Biochemist: The target is a putative pre-16S rRNA nuclease from Chlamydiia.

Target sequence: MSAARTRIVGIDYGLARIGVSLSDEMKIIASPFRTVQAERKLVDTALRVKECIDAIEQEKGCTVSEVVVGMPLRMNGSVGAQADEVQAFIDELKKLLACPVTAWDERLTTVQAEKALREANLSRKKRSKVVDNVAATIILQSYLEFRSPLP

Starting minibinder: MDEDLEELQDEFEEYFKIFVKNGDEEAEKKAKKILKKIEDKNPVIYEFRYQPVFERYKRKVKLKQ

The predicted pose of the binder on its target:
């Protein structure tokens, strides 16, 4: 009997907005959830994200067992300014959460996921009504497929 | 009819779970109908996540029967 319902959350950190996605309970499919507005202070942004995770747990009747945050590393492994900011966000978020917070190296993304990320960027630039969180969903889906490859 | 994307995702997940576990043909049909609505709201995610995952699991379920 499965008494615990758990899901994994995916995060696309940005300076203005944070994309939040979540998995199903079988951890097969990632779906967009919400966009969180960044705050002036990083600790406040992390608190907003924690509130979003709490909302997921209440609305879905589940426990978030892991949070995955996309890490924009360069192909040679060097850390740029974006990666430093994301790491600082991860560190703050870890202080607030009981579950693991995993940095997901976006260089491990499949060719299909890279194509989807490029098309999501183009759609946001070309459409005023593009749904936010596409990047967070793709990040999480790539992680789910790494953990448990699709048949 | 205007449906919230979150509600469509919840509904799809319910039927998808039934389909994956039982091979239920009615659950498959309902999941397919919901996928069309999701495509209308977020074609990028439909094309790159929902559709390929659904098709792969459809093949897997079919082989088990």

All structures and binding effects here are computed, not measured.

What happens with F16L and Y57F in the binder?

Structural biologist: That design is predicted to bind more weakly than the start, which remains the baseline. Phe16 in helix 1 becomes a smaller hydrophobe, and Tyr57 in helix 3 loses its hydroxyl. Neither design docks convincingly, so contacts cannot explain the difference.

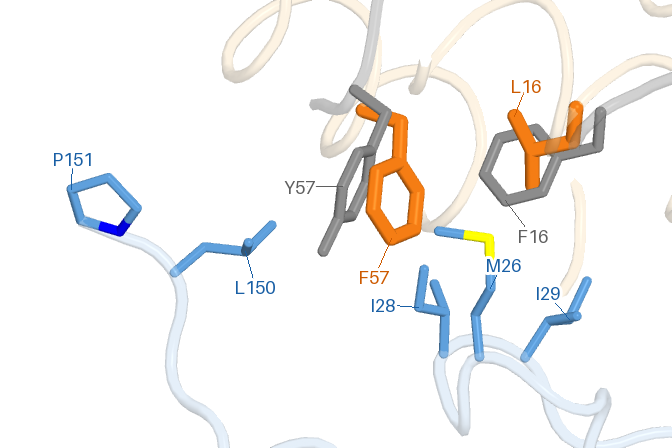
Y57F and F16L with target Met26, Ile28, Ile29, Leu150 and Pro151, showing old side chains in gray, new ones in orange and target residues in blue. Each close-up shows one of several predicted models, with close polar atoms joined by dashes; the text follows the consensus of the predictions, so the two can differ.

Biochemist: And F16L with K17V?

Structural biologist: Predicted binding is about the same, so the baseline stays. This design does find a position: its Leu16 rests on target Ile29, and Val17 on target Met26 and Ile28. Nonpolar side chains suit that greasy loop, but the contacts bring no clear gain.

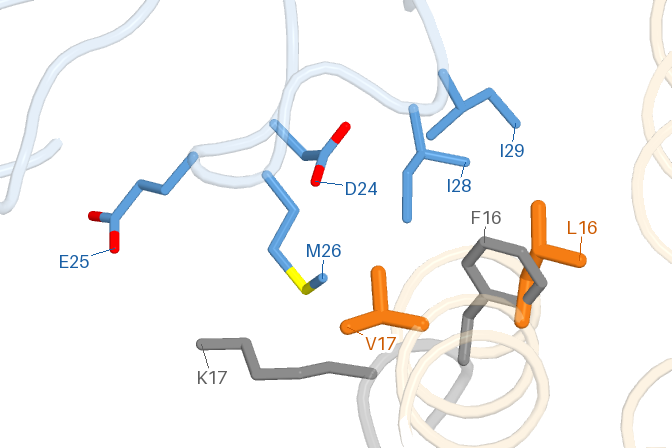
K17V and F16L with target Met26, Ile28 and Ile29.

Biochemist: What about F16Y with R56K?

Structural biologist: The calculation disfavors it, and both swaps are dropped. One adds a hydroxyl in helix 1, while the other keeps a positive charge in helix 3. With no reliable placement, the cause is unclear.

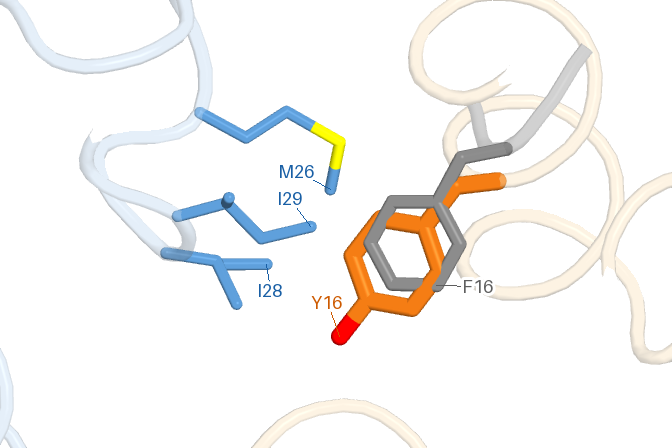
F16Y with target Met26, Ile28 and Ile29.

Biochemist: How do E47I and Y57N fare?

Structural biologist: We expect a weaker binder, so the baseline holds. Helix 3 trades an acid for a hydrophobe and an aromatic ring for a small amide, and the docking remains too uncertain to interpret.

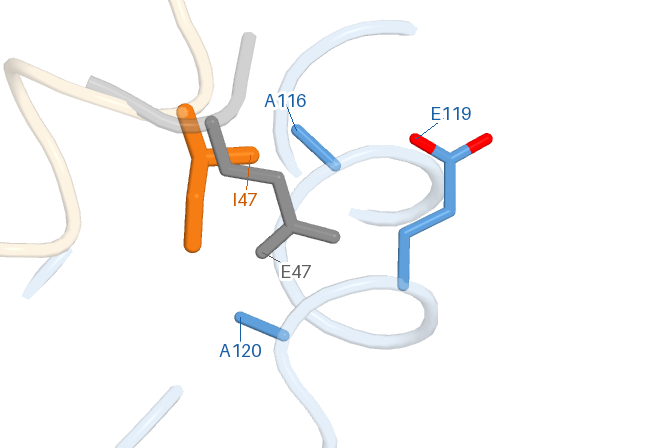
E47I with target Ala116, Glu119 and Ala120.

Biochemist: And P43R with Y57H?

Structural biologist: These are also disfavored and set aside. Helix 3 gives up a rigid proline and takes a more polar ring at 57, without settling on the target. Every replacement of binder Tyr57 has accompanied a decline, though always alongside another swap.

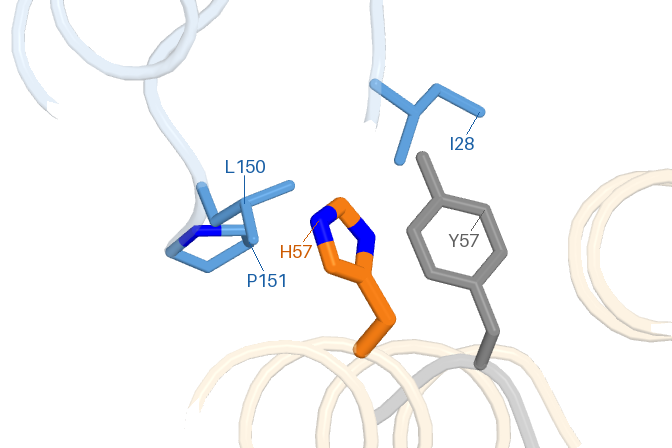
Y57H with target Ile28, Leu150 and Pro151.

Biochemist: What does F16L do alongside K60F?

Structural biologist: The design is predicted to bind more weakly, leaving the baseline unchanged. An aromatic ring replaces the charge at binder position 60 in helix 3, but there is no trustworthy complex to tell us why the pair fares worse.

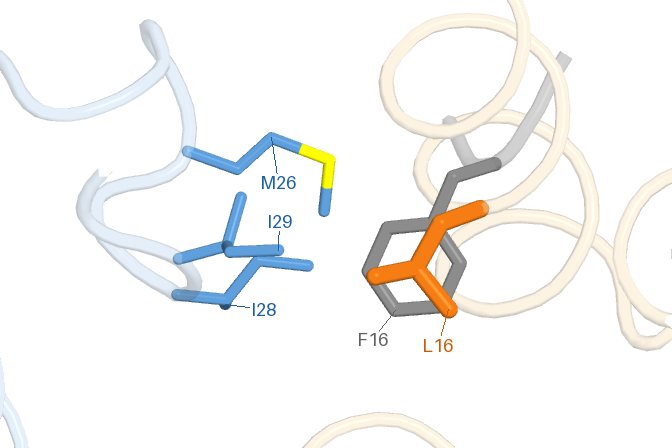
F16L with target Met26, Ile28 and Ile29.

Biochemist: And F16L with R49L?

Structural biologist: This one is expected to be a stronger binder and becomes the baseline. Where the start had no defined interface, binder Leu16 now touches target Ile29, and Leu49 in helix 3 lies against target Pro32, Val134, Thr137 and Ile138. That largely nonpolar surface probably accepts leucine more readily than a charged arginine. F16L gave no gain with other partners, which points toward position 49, although both swaps may be needed.

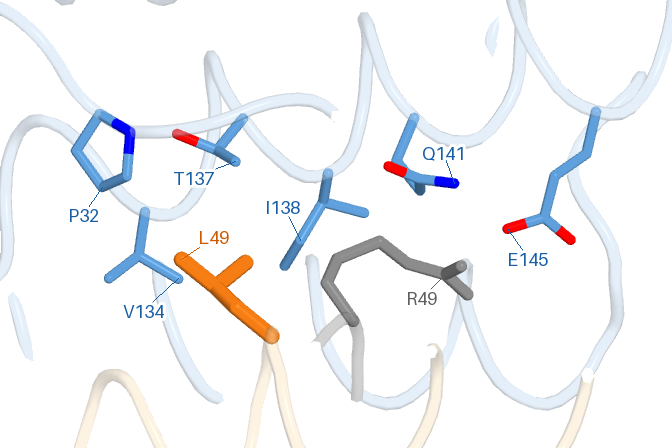
R49L with target Pro32, Val134, Thr137, Ile138, Gln141 and Glu145.

Biochemist: From there, what do M1S and L49I do?

Structural biologist: The design is predicted to bind much more tightly, and both swaps enter the baseline. The binder's terminal Met1 touched target Pro32, whereas serine makes no lasting contact. Binder Ile49 keeps target Thr137 and Ile138 but exchanges Pro32 and Val134 for Ile29 and Gln141.

The whole binder shifts, too. Its Gln9 hydrogen-bonds to the backbone of target Pro32, and its Leu16 reaches target Ile28, while some other helix 1 contacts lapse. Isoleucine's branching near the backbone may fit this surface better, but removing the methionine could also allow the move.

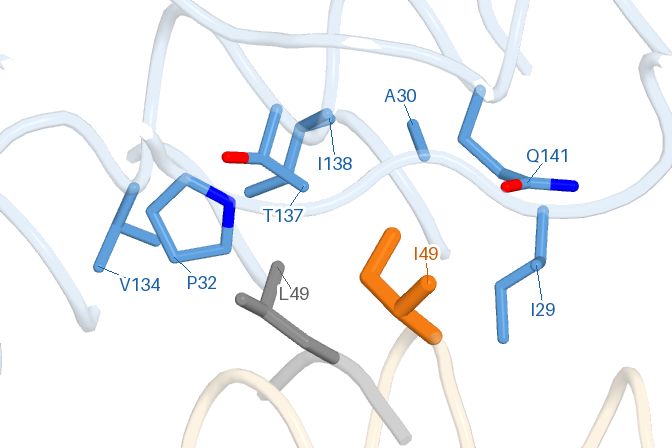
L49I with target Ile29, Pro32, Val134, Thr137, Ile138 and Gln141.

Biochemist: Next, F12Y and V53L?

Structural biologist: The calculation strongly disfavors them, so neither is kept. Binder Phe12 in helix 1 and Val53 in helix 3 both pressed on target Ile29. Tyr12 has no stable partner, and Leu53 touches target Gln141 instead. The salt bridge from binder Glu13 to target Arg7 also breaks. The packing around target Ile29 may have little room for an extra hydroxyl or a longer side chain.

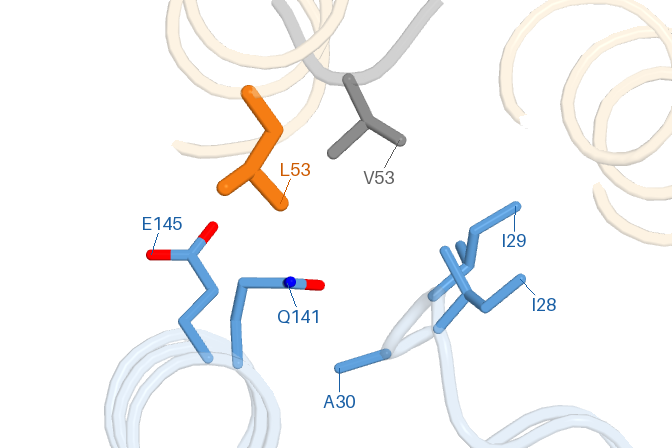
V53L with target Ile28, Ile29, Ala30, Gln141 and Glu145.

Biochemist: How about E13L with L16I?

Structural biologist: Weaker binding is predicted, and the baseline stands. Binder Glu13 paired with target Arg7 and hydrogen-bonded to target Ser31. Leucine can do neither, although it touches target Asp24 and Ile28. Binder Ile16 loses leucine's hold on target Ile28, and the binder moves. Either the lost polar links or the altered shape at 16 could be responsible.

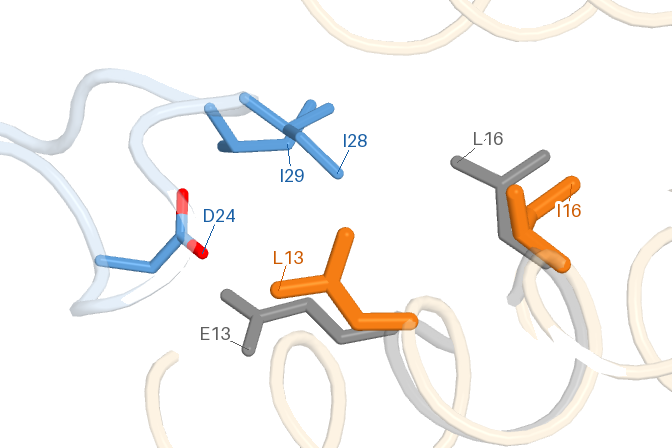
E13L and L16I with target Asp24, Ile28 and Ile29, the old binder laid onto the new pose.

Biochemist: And D10E with I49A?

Structural biologist: That is expected to be a far weaker binder, and it is not carried forward. In helix 1, Glu10 preserves the salt bridge that Asp10 made to target Lys60. Binder Ala49, however, only grazes target Thr137, giving up Ile29, Ile138 and Gln141. The binder repositions and loses its link to target Arg7. The missing nonpolar bulk at 49 seems the likelier cause.

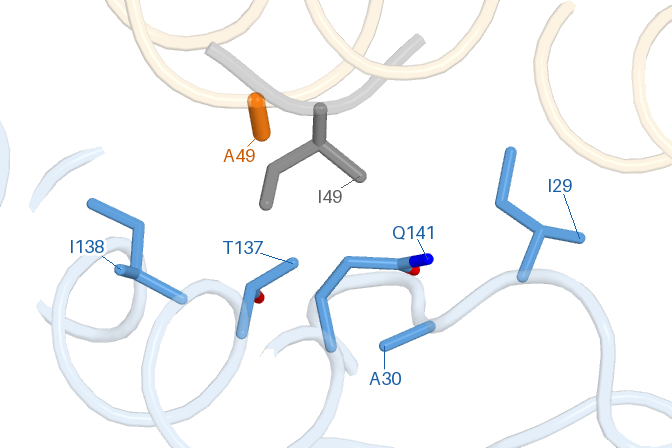
I49A with target Ile29, Ala30, Thr137, Ile138 and Gln141.

Biochemist: What comes of E6L and F12M?

Structural biologist: The calculation sees little difference, so we keep the baseline. Binder Glu6 in helix 1 formed salt bridges with target Arg34 and Lys60, but also sat near the like charge of target Glu59. Leucine gives up both attraction and repulsion and leans on target Phe33, perhaps an even trade. Binder Met12 stays nonpolar and still covers target Ile29.

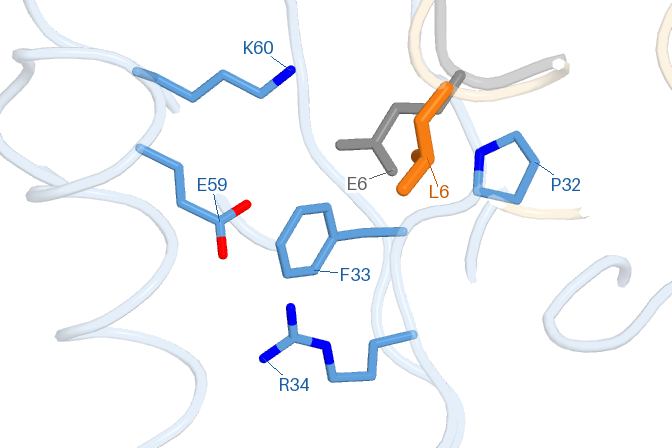
E6L with target Pro32, Phe33, Arg34, Glu59 and Lys60.

Biochemist: And I45Y with Y50R, both in helix 3?

Structural biologist: Binding is predicted to be much weaker, and the swaps are discarded. Binder Ile45 lay on target Pro32, Val134 and Thr137, while the bulkier tyrosine keeps only Pro32 and reaches Val130. Binder Arg50 retains Tyr50's contact with target Ile29 and hydrogen bond to Ser31, adding a bond to the Ala30 backbone.

But the binder shifts: its Glu6 and Asp10 part from target Lys60, and its Glu13 approaches the acidic target Asp24 and Glu25. That disruption probably outweighs the added hydrogen bond.

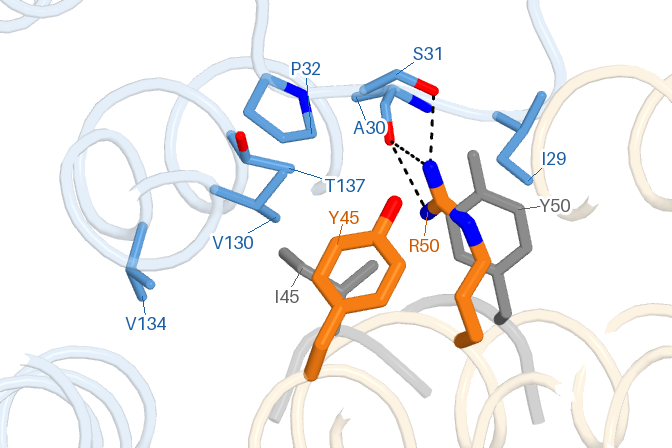
Y50R and I45Y with target Ile29, Ala30, Ser31, Pro32, Val130, Val134 and Thr137.

Biochemist: What about D2L and E6W?

Structural biologist: This design is disfavored, so the baseline is unchanged. Binder position 2, in the terminal loop, has no steady partner either way. Trp6 forfeits the salt bridges to target Arg34 and Lys60 and merely brushes target Pro32 and Phe33. Binder Gln9 also loses its hydrogen bond to the target backbone. Unlike leucine, tryptophan may pack too poorly to repay the lost charge pairs.

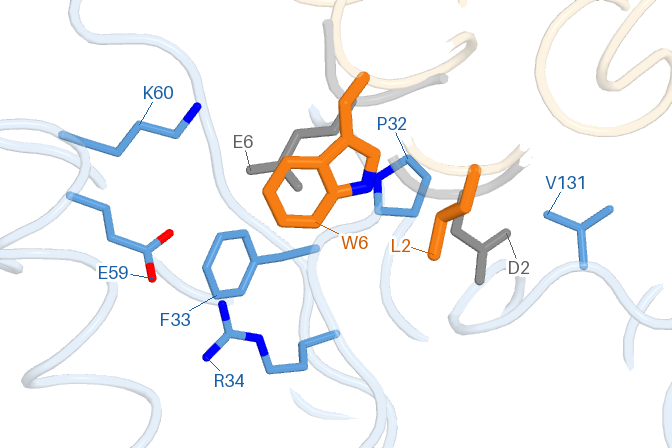
E6W and D2L with target Pro32, Phe33, Arg34, Glu59 and Lys60.

Biochemist: How do Q9M and F48H compare?

Structural biologist: They are predicted to bind about as tightly as the baseline, which we retain. Binder Met9 still touches target Pro32 but cannot make glutamine's hydrogen bond. In helix 3, Phe48 lay against target Gln112, Ala116 and Glu119, whereas histidine keeps Ala116 and hydrogen-bonds to Glu119. The gains and losses may cancel.

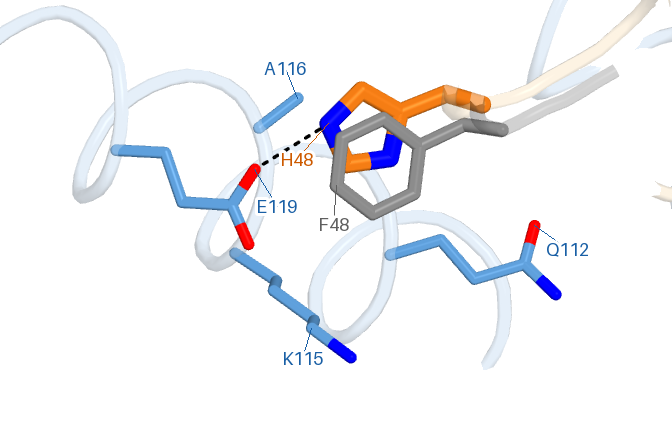
F48H with target Gln112, Lys115, Ala116 and Glu119.

Biochemist: And F48I with K60Y?

Structural biologist: The calculation favors this design, making it the baseline. Binder Ile48 leaves the polar target Gln112 and Glu119, keeps Ala116 and gains Ile138. Binder Lys60 touched target Leu150, and tyrosine covers Pro151 as well. Both swaps plausibly improve nonpolar packing, so neither gets sole credit. The hydrogen bonds from binder Gln9 and Glu13 to target Pro32 and Ser31 disappear, suggesting that they are dispensable.

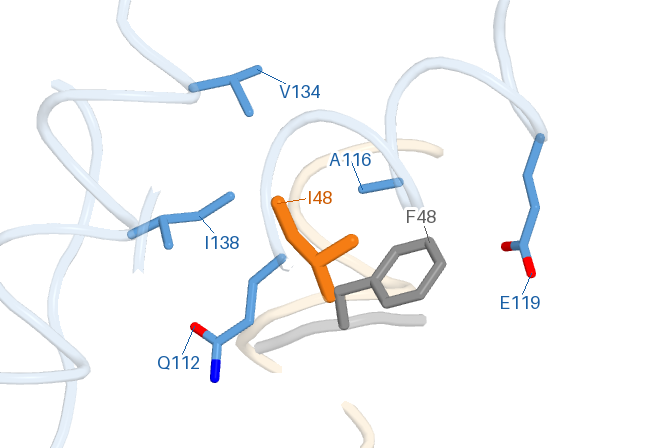
F48I with target Gln112, Ala116, Glu119, Val134 and Ile138.

Biochemist: What happens with L16F and I49R?

Structural biologist: We expect a much weaker binder, so the baseline stays. Both swaps restore starting residues. Binder Leu16 rested on target Ile28, and Ile49 on target Ile29, Thr137, Ile138 and Gln141, but now the design has no dependable placement at all. Putting a charge into that nonpolar patch is a likely cause, though the larger ring at 16 may contribute.

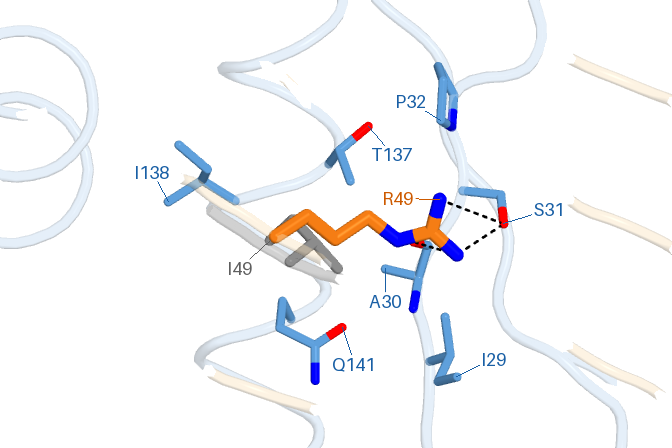
I49R with target Ile29, Pro32, Thr137, Ile138 and Gln141.

Biochemist: Which design is best overall?

Structural biologist: The one carrying M1S, F16L, F48I, R49I and K60Y. It has a confidently modelled interface and is predicted to bind far more tightly than the start.

Final sequence: SDEDLEELQDEFEEYLKIFVKNGDEEAEKKAKKILKKIEDKNPVIYEIIYQPVFERYKRYVKLKQ

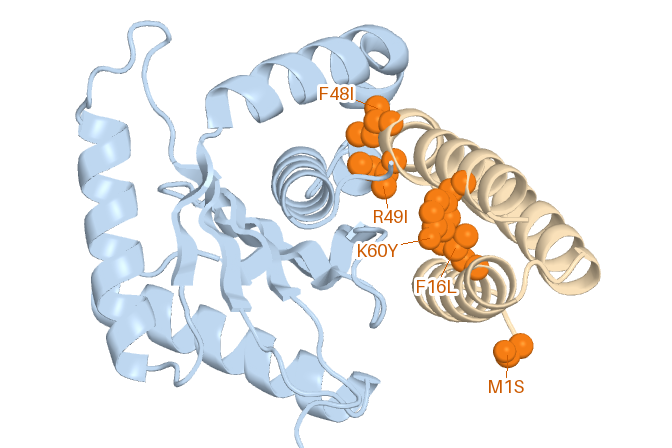
The final complex, with the target pale blue, the binder pale orange and side chains that differ from the start as orange spheres.

Biochemist: So what does this target want from a binder?

Structural biologist: The predictions favor a close nonpolar fit against the target's Ile28–Ile29 loop, Pro32, and the helix bearing Thr137 and Ile138. Binder Ile49 sits at the center, flanked by Ile45, Ile48 and Val53. Binder Phe12 and Tyr50 also cover target Ile29, and Leu16 covers Ile28. Farther along, binder Tyr57 and Tyr60 lay aromatic rings against target Leu150.

Around that core, the favored design matches charges: binder Glu13 with target Arg7, Glu6 with target Arg34 and Lys60, Asp10 with target Lys60, and Arg56 with target Glu145. There seems to be latitude for leucine at binder position 6, methionine at 9 or 12, and histidine at 48.

With the caution that swaps came in pairs, the predictions argue against arginine or alanine at 49, larger side chains at 12, 45 or 53, and giving up the acids at 6 or 13 for poorly fitting hydrophobes.